The target was small ribosomal subunit protein bS20 from unclassified Candidatus Saccharibacteria.

Target sequence: MPNIKSAQKRMRQNTSRYRENLSAKRAMRQAIKDSYDAIATGQQQQAREHAKTAQKAIDKAVKKGVIKKNTAARKKSRLNRQLEQAFASTTKTKSTSGGSQKQTSGSKEREAGSKK

Starting antibody Fv, numbered sequentially along each chain: VH: EVQLVESGPALVKPTQTLTLTCSFSGFSLSPSLVKLSWIRQPPGKALEWLALIPPLPSERYITYSSSLKTRLTISKDTSKSQVVLTMTNMDPVDTATYYCARIYSEDGGDNVALGLWGRGTLVTVSS VL: QPVLTQPPSASGTPGQRVTISCSGSSSNIGKSSVSWYQQVPGTAPKLLIYGNDKRLSGVPDRFSGSKSATSASLAISGLQSEDEADYYCAALDKRGSVQWVFGGGTKLTVL

The predicted pose of the binder on its target:
Amino acid sequence: MPNIKSAQKRMRQNTSRYRENLSAKRAMRQAIKDSYDAIATGQQQQAREHAKTAQKAIDKAVKKGVIKKNTAARKKSRLNRQLEQAFASTTKTKSTSGGSQKQTSGSKEREAGSKK
Amino acid sequence: EVQLVESGPALVKPTQTLTLTCSFSGFSLSPSLVKLSWIRQPPGKALEWLALIPPLPSERYITYSSSLKTRLTISKDTSKSQVVLTMTNMDPVDTATYYCARIYSEDGGDNVALGLWGRGTLVTVSS
Amino acid sequence: QPVLTQPPSASGTPGQRVTISCSGSSSNIGKSSVSWYQQVPGTAPKLLIYGNDKRLSGVPDRFSGSKSATSASLAISGLQSEDEADYYCAALDKRGSVQWVFGGGTKLTVL
Repeated sequence: MPNIKSAQKRMRQNTSRYRENLSAKRAMRQAIKDSYDAIATGQQQQAREHAKTAQKAIDKAVKKGVIKKNTAARKKSRLNRQLEQAFASTTKTKSTSGGSQKQTSGSKEREAGSKK
Repeated sequence: EVQLVESGPALVKPTQTLTLTCSFSGFSLSPSLVKLSWIRQPPGKALEWLALIPPLPSERYITYSSSLKTRLTISKDTSKSQVVLTMTNMDPVDTATYYCARIYSEDGGDNVALGLWGRGTLVTVSS
Repeated sequence: QPVLTQPPSASGTPGQRVTISCSGSSSNIGKSSVSWYQQVPGTAPKLLIYGNDKRLSGVPDRFSGSKSATSASLAISGLQSEDEADYYCAALDKRGSVQWVFGGGTKLTVL
């Protein structure tokens, strides 16, 4: 038989948890929107700063159970890809030396025509 | 060198849908590297921003003027190096020269500007 | 209705200095850099100044820009007859969704 004090405690916790989850969802959505707005305008420093905030907010939303892990991975991957595509350097001093490839990241190829 | 050319009808009737095309010429790189904007200017009046087209394949990330958002749609055709603007329910107050422009982005910074403009195309909406 | 406020006209004589003001708000000029455009009648606008005070390559150094708080200014020294044009300021506005906002334009007459 449920205890009245125990039931009242569960109601207070559920309400608090709902508000926290809503706040995390809103923060994630806003940070993602701010990132894409900055990408669209061409503001590179702000886009990178907003993307960092969005990644943190996405991870927090996963920890709170607001979104699933696979959904979060897709959101982060898409944002990172679009960020790098939008600000691909036109003046990079690439470490390309002749035909030999030297990659400093895990990705081998962004675009076939832009590499050695 | 990159050039931008706007094309479309010179005359439309009220309530009709306007379709304008911004074509890239002299472009040797992927359209995914180009950031564009649509701007219009009614005769004798100020410039008005319409839309911001990111260097992305998806129309979901296009940003529209809030006052015109319900009337504007942009599609990209990277195979033709074109961006197409559609504006519904045209009215005589929409008579303007329509420009597309390339966004200039400061490398590694946040300074941006409307760097390269097409010559514009005048669209008259009959009364 | 332009979001940024510019005087509708300005004038000067050859050789003089003229300034064109651009007044905005904390959501646009207060947060974003200003760019300036020259429009000769019958032509498309041409970028002159970006980043508040940076001249685009090929723009004469008699054009200069500045920004203070929520206002900006374009100065043209050594005024020449070919400077007769309309001048527009612009900035990003970040109040809601990011958008470009323009001044109403200033018609500069060289007397």

All structures and binding changes described here were computational predictions, not experimental observations.

## Candidate 1

With VH P55I/D110N, the binder was expected to bind less tightly than the parent sequence. VH Pro55, in CDR-H2, had rested against target Ala86, whereas Ile found no lasting partner. VH Asp110, in CDR-H3, had hydrogen bonded to the backbone of target Gln44, Gln45 and Gln46, at the start of a helix. Neutral Asn kept the Gln45 and Gln46 bonds but lost the one to Gln44. The binder also moved, drawing VH Leu52 and Pro54 off target Ala40. Either substitution could have been responsible.

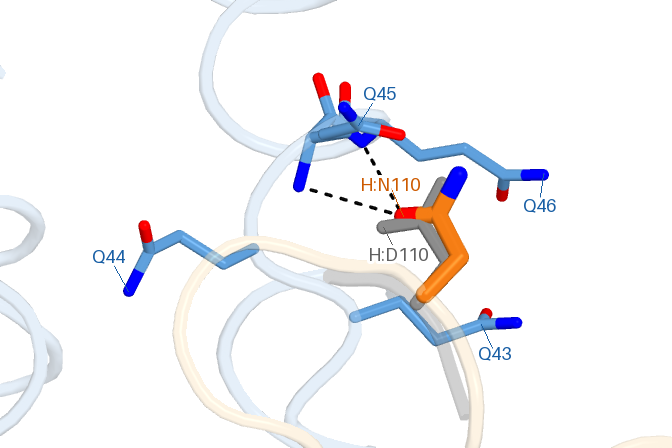
VH D110N beside target Gln43 to Gln46, with the old side chain in gray, the new one in orange and target residues in blue. Each close-up shows one of several predicted models, with close polar atoms joined by dashes; a bond that most other predictions lack is treated as absent in the text.

## Candidate 2

If tested, VH L52F/D110N should come out far behind the parent sequence. VH Leu52, in CDR-H2, had lain against target Ala40 and Thr41, but this variant could not be placed reliably on the target. Asn110 had still allowed a defined complex in candidate 1, so the bulkier Phe may have added crowding, although it was never tried alone.

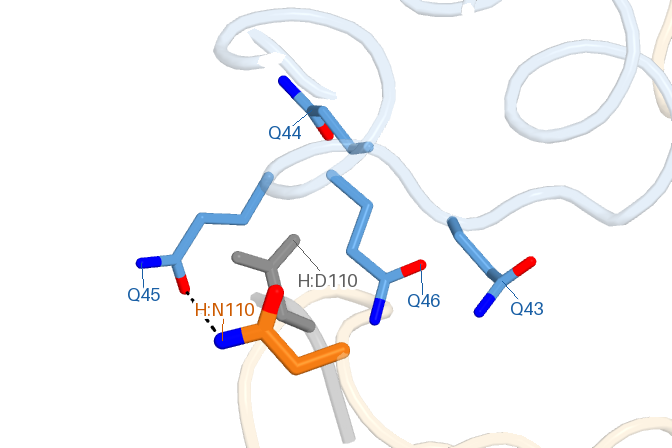
VH D110N with target Gln43, Gln44, Gln45 and Gln46.

## Candidate 3

According to the structural model, VH G108Y/D110Q greatly decreased binding. The backbone of VH Gly108 had hydrogen bonded to target Gln45, while Tyr leaned against Gln44 instead. VH Gln110 kept its main-chain bond to target Gln43 but made none of Asp's bonds to the target backbone. A longer, uncharged side chain probably fitted the helix start poorly, though the Tyr may also have disturbed the loop.

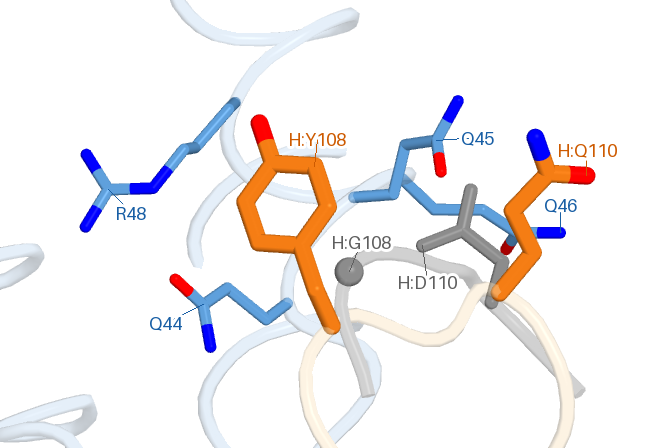
VH G108Y/D110Q near target Gln44, Gln45, Gln46 and Arg48, with the old binder laid onto the new pose.

## Candidate 4

I'd call VH S105P/V112L a predicted loser for binding. VH Ser105, in CDR-H3, had hydrogen bonded to the backbone of target Gly42. Pro, which has no hydrogen bond donor, lost that contact. At VH 112, Val had touched target Gly42 and Gln43, while Leu touched Thr41 and Gln43. The binder adopted a different orientation, and the two effects could not be separated.

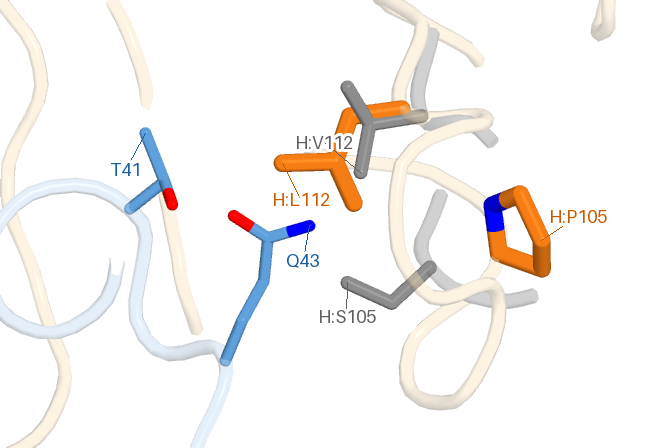
VH S105P/V112L near target Thr41 and Gln43, with the old binder laid onto the new pose.

## Candidate 5

With VH D110T alone, the binder was expected to bind far less tightly. The network around target Gln43 to Gln46 gave way to a complex too uncertain to interpret. This isolated the importance of Asp110. The first turn of a helix exposes backbone NH groups and carries a partial positive charge, so a carboxylate suits it well. The short, neutral Thr presumably could not cap this helix in the same way.

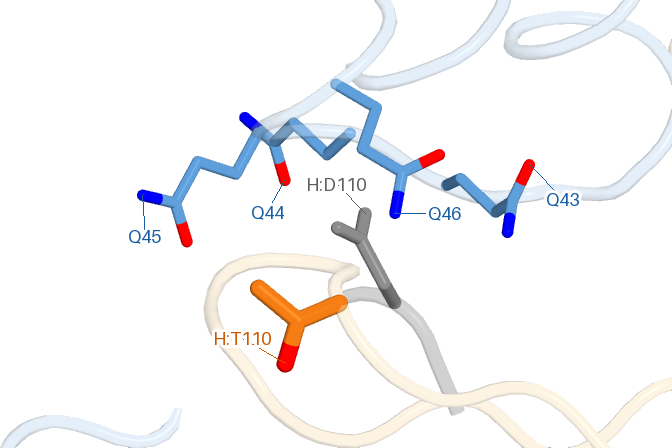
VH D110T with target Gln43 through Gln46.

## Candidate 6

In a test, VL I29N should come out about level with the parent sequence. Neither Ile nor Asn at this CDR-L1 position made a persistent target contact, which probably explained why a switch from hydrophobic to polar mattered so little, despite some movement of the binder.

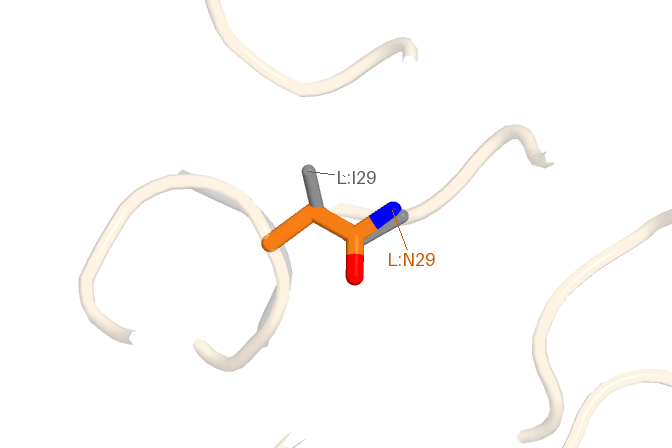
VL I29N, with the old binder laid onto the new pose and no target residue close enough to draw.

## Candidate 7

According to the structural model, VH Y61N decreased binding. VH Tyr61, in CDR-H2, had sat against target Tyr36. Asn made no stable contact, and the binder docked differently. The broad aromatic ring likely helped seat the loop on this helix, across a gap that a small amide could not fill.

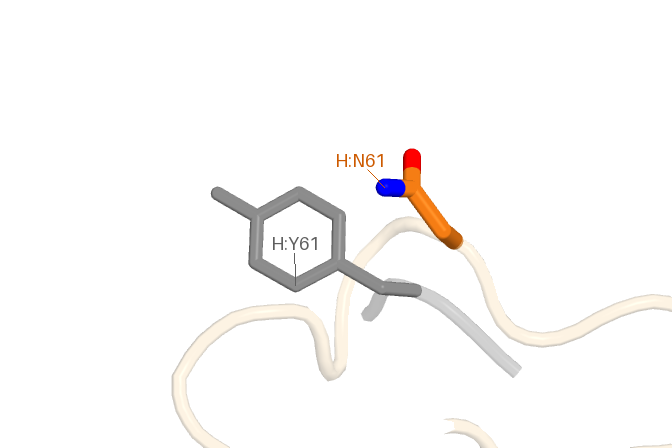
VH Y61N, with the old binder laid onto the new pose and no target residue near enough to show.

## Candidate 8

Going by the prediction, I'd call VH G108D/D110L a heavy loser for binding. Both original residues had hydrogen bonded to the target's glutamine stretch, and no trustworthy arrangement emerged without them. Leu's side chain cannot accept hydrogen bonds, and an Asp two positions away apparently did not rescue the cap. The separate effect of losing Gly108 remained unknown.

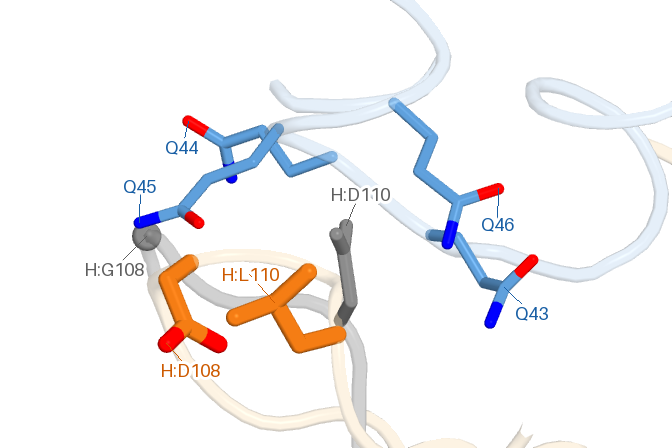
VH G108D/D110L near target Gln43 to Gln46, with the variant laid onto the earlier design's pose.

## Candidate 9

With VH P54S, the binder was expected to bind more tightly. VH Pro54 had only nestled against target Ala40. Ser kept that contact and added a hydrogen bond to the Ala40 backbone, plausibly because carbonyls near the end of a helix are available to a small donor.

The binder resettled as well. VH Tyr61 gained a hydrogen bond to target Asp37 and VH Pro57 reached target Gln85, while VH Leu52 left target Ala40 and Thr41. P54S was carried forward into the parent sequence.

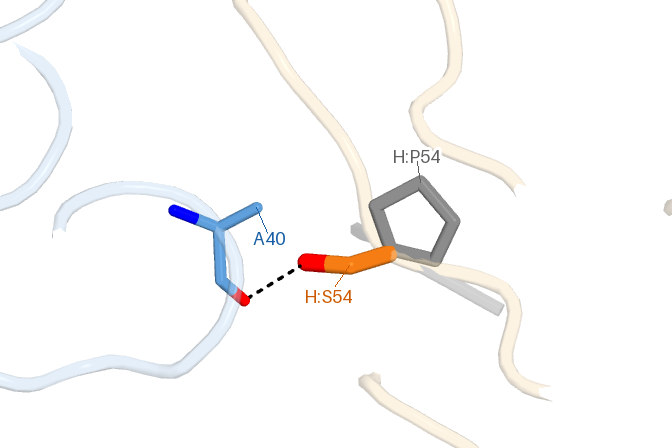
VH P54S at target Ala40, with the old binder laid onto the new pose.

## Candidate 10

If tested, VH L29V/Y104V should roughly match the updated parent sequence. VH Leu29, in CDR-H1, had touched Glu109 in the target's polar tail, and the shorter Val did not. Neither Tyr nor Val at VH 104 engaged the target consistently. The tail contact therefore seemed dispensable.

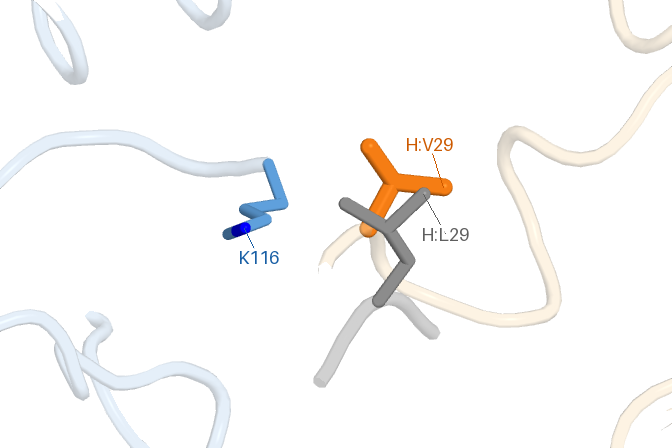
VH L29V with target Lys116, with the old binder laid onto the new pose.

## Candidate 11

According to the structural model, VH S28D left binding essentially unaffected. This CDR-H1 position had no lasting target contact as either Ser or Asp. Although the target was rich in Lys and Arg, an added negative charge without a steady partner appeared to offer nothing.

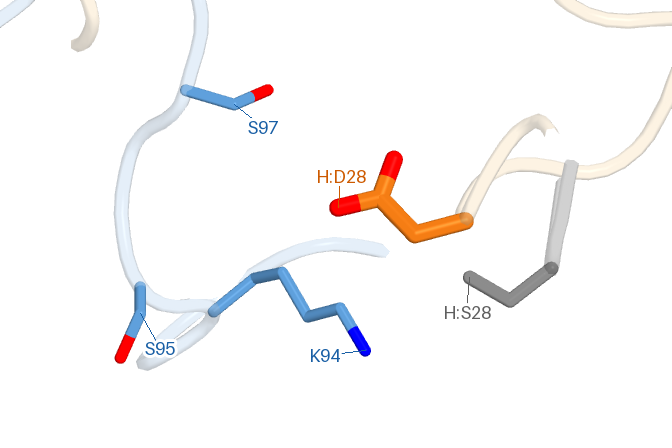
VH S28D with target Lys94, Ser95 and Ser97, with the old binder laid onto the new pose.

## Candidate 12

I'd call VH L56Y/VL S32N a predicted winner for binding. In the parent sequence, VH Leu56 had lain against target Ile39 and Ala40. Tyr instead met Gln85 and Ala86 on another helix, while neighboring VH Pro57 left Gln85 and settled against target Tyr36, Ile39 and Ala40. CDR-H2 thus still spanned both helices, now with a larger ring on one of them.

In CDR-L1, VL Ser32 had only grazed target Gln43, whereas Asn hydrogen bonded to both Gln43 and Gln46. Its longer reach and its ability to donate and accept probably suited those glutamines. Neither substitution was tried alone, so the credit belonged to the pair, and both joined the parent sequence.

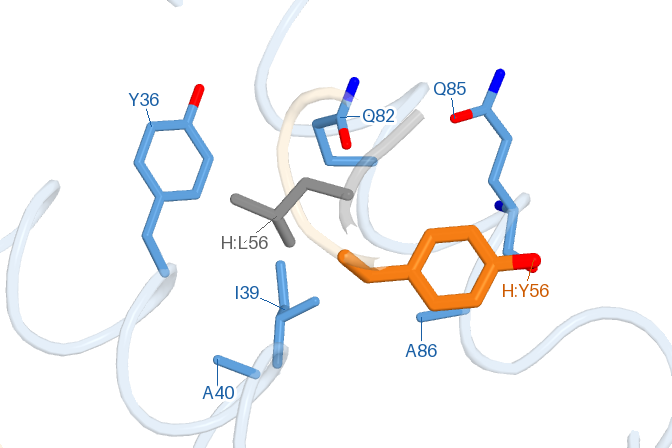
VH L56Y with target Tyr36, Ile39, Ala40, Gln82, Gln85 and Ala86.

## Candidate 13

With VH K35R/L36I, the binder was expected to bind about as tightly as before. In CDR-H1, Arg kept Lys35's contacts with target Ala40 and Thr41 and added hydrogen bonds to the Ile39 and Ala40 backbone. VH 36 stayed out of contact. VH Ser105 regained its bond to target Gly42, but VH Asp110 lost its main-chain bond to target Gln43, so gains and losses may have cancelled.

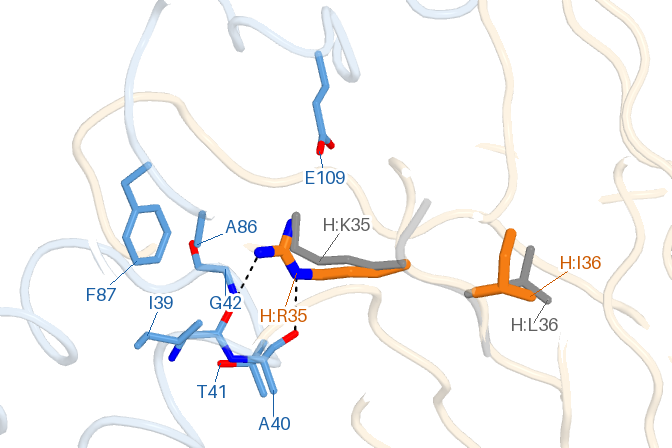
VH K35R/L36I with target Ile39 to Gly42, Ala86, Phe87 and Glu109, with the old binder laid onto the new pose.

## Candidate 14

Put to a test, VH S58R should finish about even with the parent sequence. This CDR-H2 residue hydrogen bonded to target Gln82 through its own backbone, and Arg did the same. With no new side-chain contact, the extra length and charge apparently went unused.

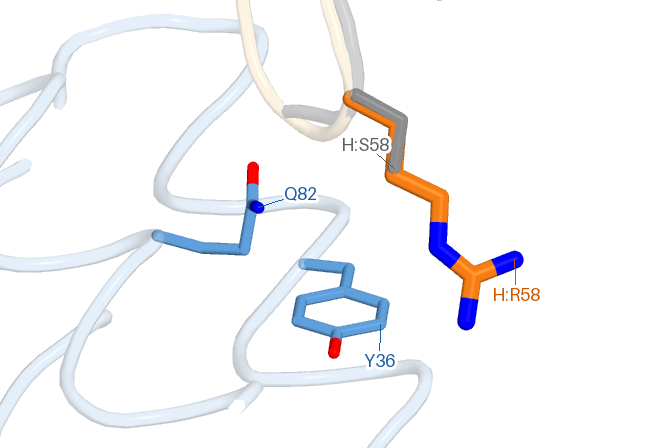
VH S58R near target Tyr36 and Gln82, with the old binder laid onto the new pose.

## Candidate 15

According to the structural model, VH I103T/G109T made little difference to binding. In CDR-H3, Thr103 skimmed target Thr41 just as Ile had, and Thr109 preserved Gly's backbone-to-backbone bond with target Gln44. VH Val112 and VL Leu92 gained contact with target Gln43, perhaps offsetting the hydrogen bonds to it that VH Asp110 and VL Lys94 lost.

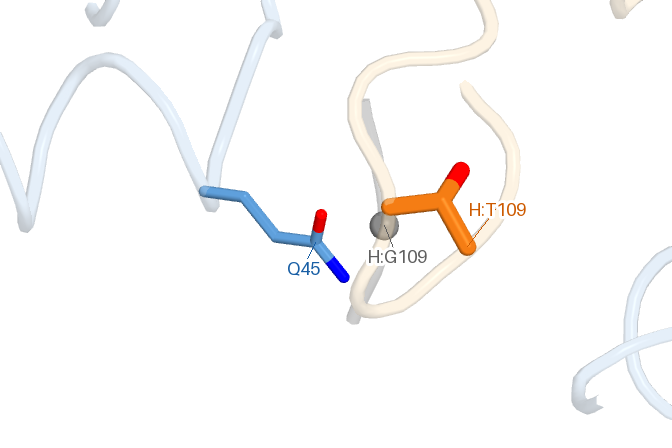
VH G109T near target Gln45, with the old binder laid onto the new pose.

## Candidate 16

I'd call VH G109T on its own neutral for predicted binding. The bond to target Gln44 again survived, presumably because it needed only main-chain atoms. VH Val112 gained contact with target Gly42 and Gln43, while VL Lys94 lost its bonds to target Gln43 and Gln46, suggesting that those particular bonds were replaceable.

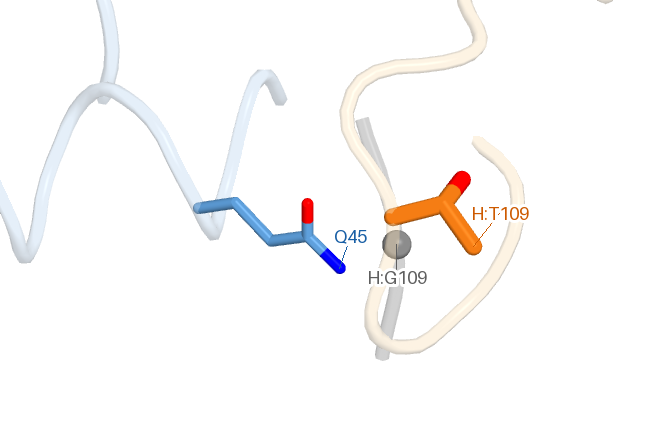
The single substitution VH G109T beside target Gln45, with the old binder laid onto the new pose.

## Candidate 17

With VH E106D, the binder was expected to bind about as tightly as the parent sequence. Neither acid held a steady target contact from this CDR-H3 position, so shortening the side chain while keeping its charge probably had little to disturb.

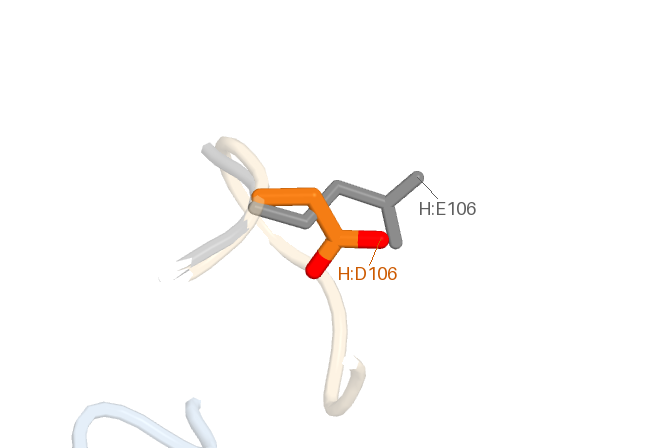
VH E106D, with the old binder laid onto the new pose and no target residue within drawing range.

## What the predictions favored

The best design was candidate 12, carrying VH P54S/L56Y and VL S32N. It was predicted to bind better than the starting antibody, although its modelled interface was only moderately certain.

Final sequence: VH: EVQLVESGPALVKPTQTLTLTCSFSGFSLSPSLVKLSWIRQPPGKALEWLALISPYPSERYITYSSSLKTRLTISKDTSKSQVVLTMTNMDPVDTATYYCARIYSEDGGDNVALGLWGRGTLVTVSS VL: QPVLTQPPSASGTPGQRVTISCSGSSSNIGKNSVSWYQQVPGTAPKLLIYGNDKRLSGVPDRFSGSKSATSASLAISGLQSEDEADYYCAALDKRGSVQWVFGGGTKLTVL

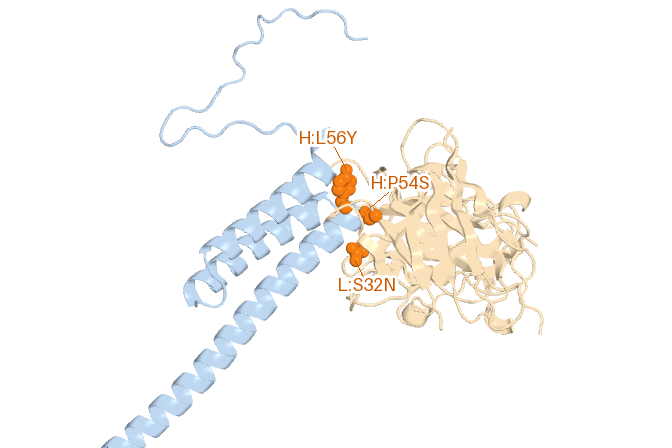
The whole final complex, with the target in pale blue, the binder in pale orange and side chains that differ from the start as orange spheres.

The predictions favored a binder that gripped both sides of the target's Gly42–Gln43 turn. At the helix beginning with target Gln44, they called for Asp at VH 110, whose short carboxylate could cap the exposed backbone. VH 108 and 109 added main-chain bonds, and 109 tolerated Thr. Target Gln43 and Gln46 took polar partners, including VL Asn32 and Lys94.

On the preceding helix, the predictions favored a small hydrogen bond donor at VH 54 for the target Ala40 backbone, and Tyr at VH 61 near target Tyr36 and Asp37. VH Tyr56, favored together with VL Asn32, covered target Gln85 and Ala86, with VH Pro57 bridging the two helices.

The main things to avoid were replacing VH Asp110, since every candidate that did so had weaker predicted binding, and swapping VH Tyr61 for a small polar residue. VH P55I, L52F, G108Y, G108D, S105P and V112L appeared only in losing pairs, so they remained suspect but unproven. The predictions gave no reward for changing side chains that lacked a steady partner on the target.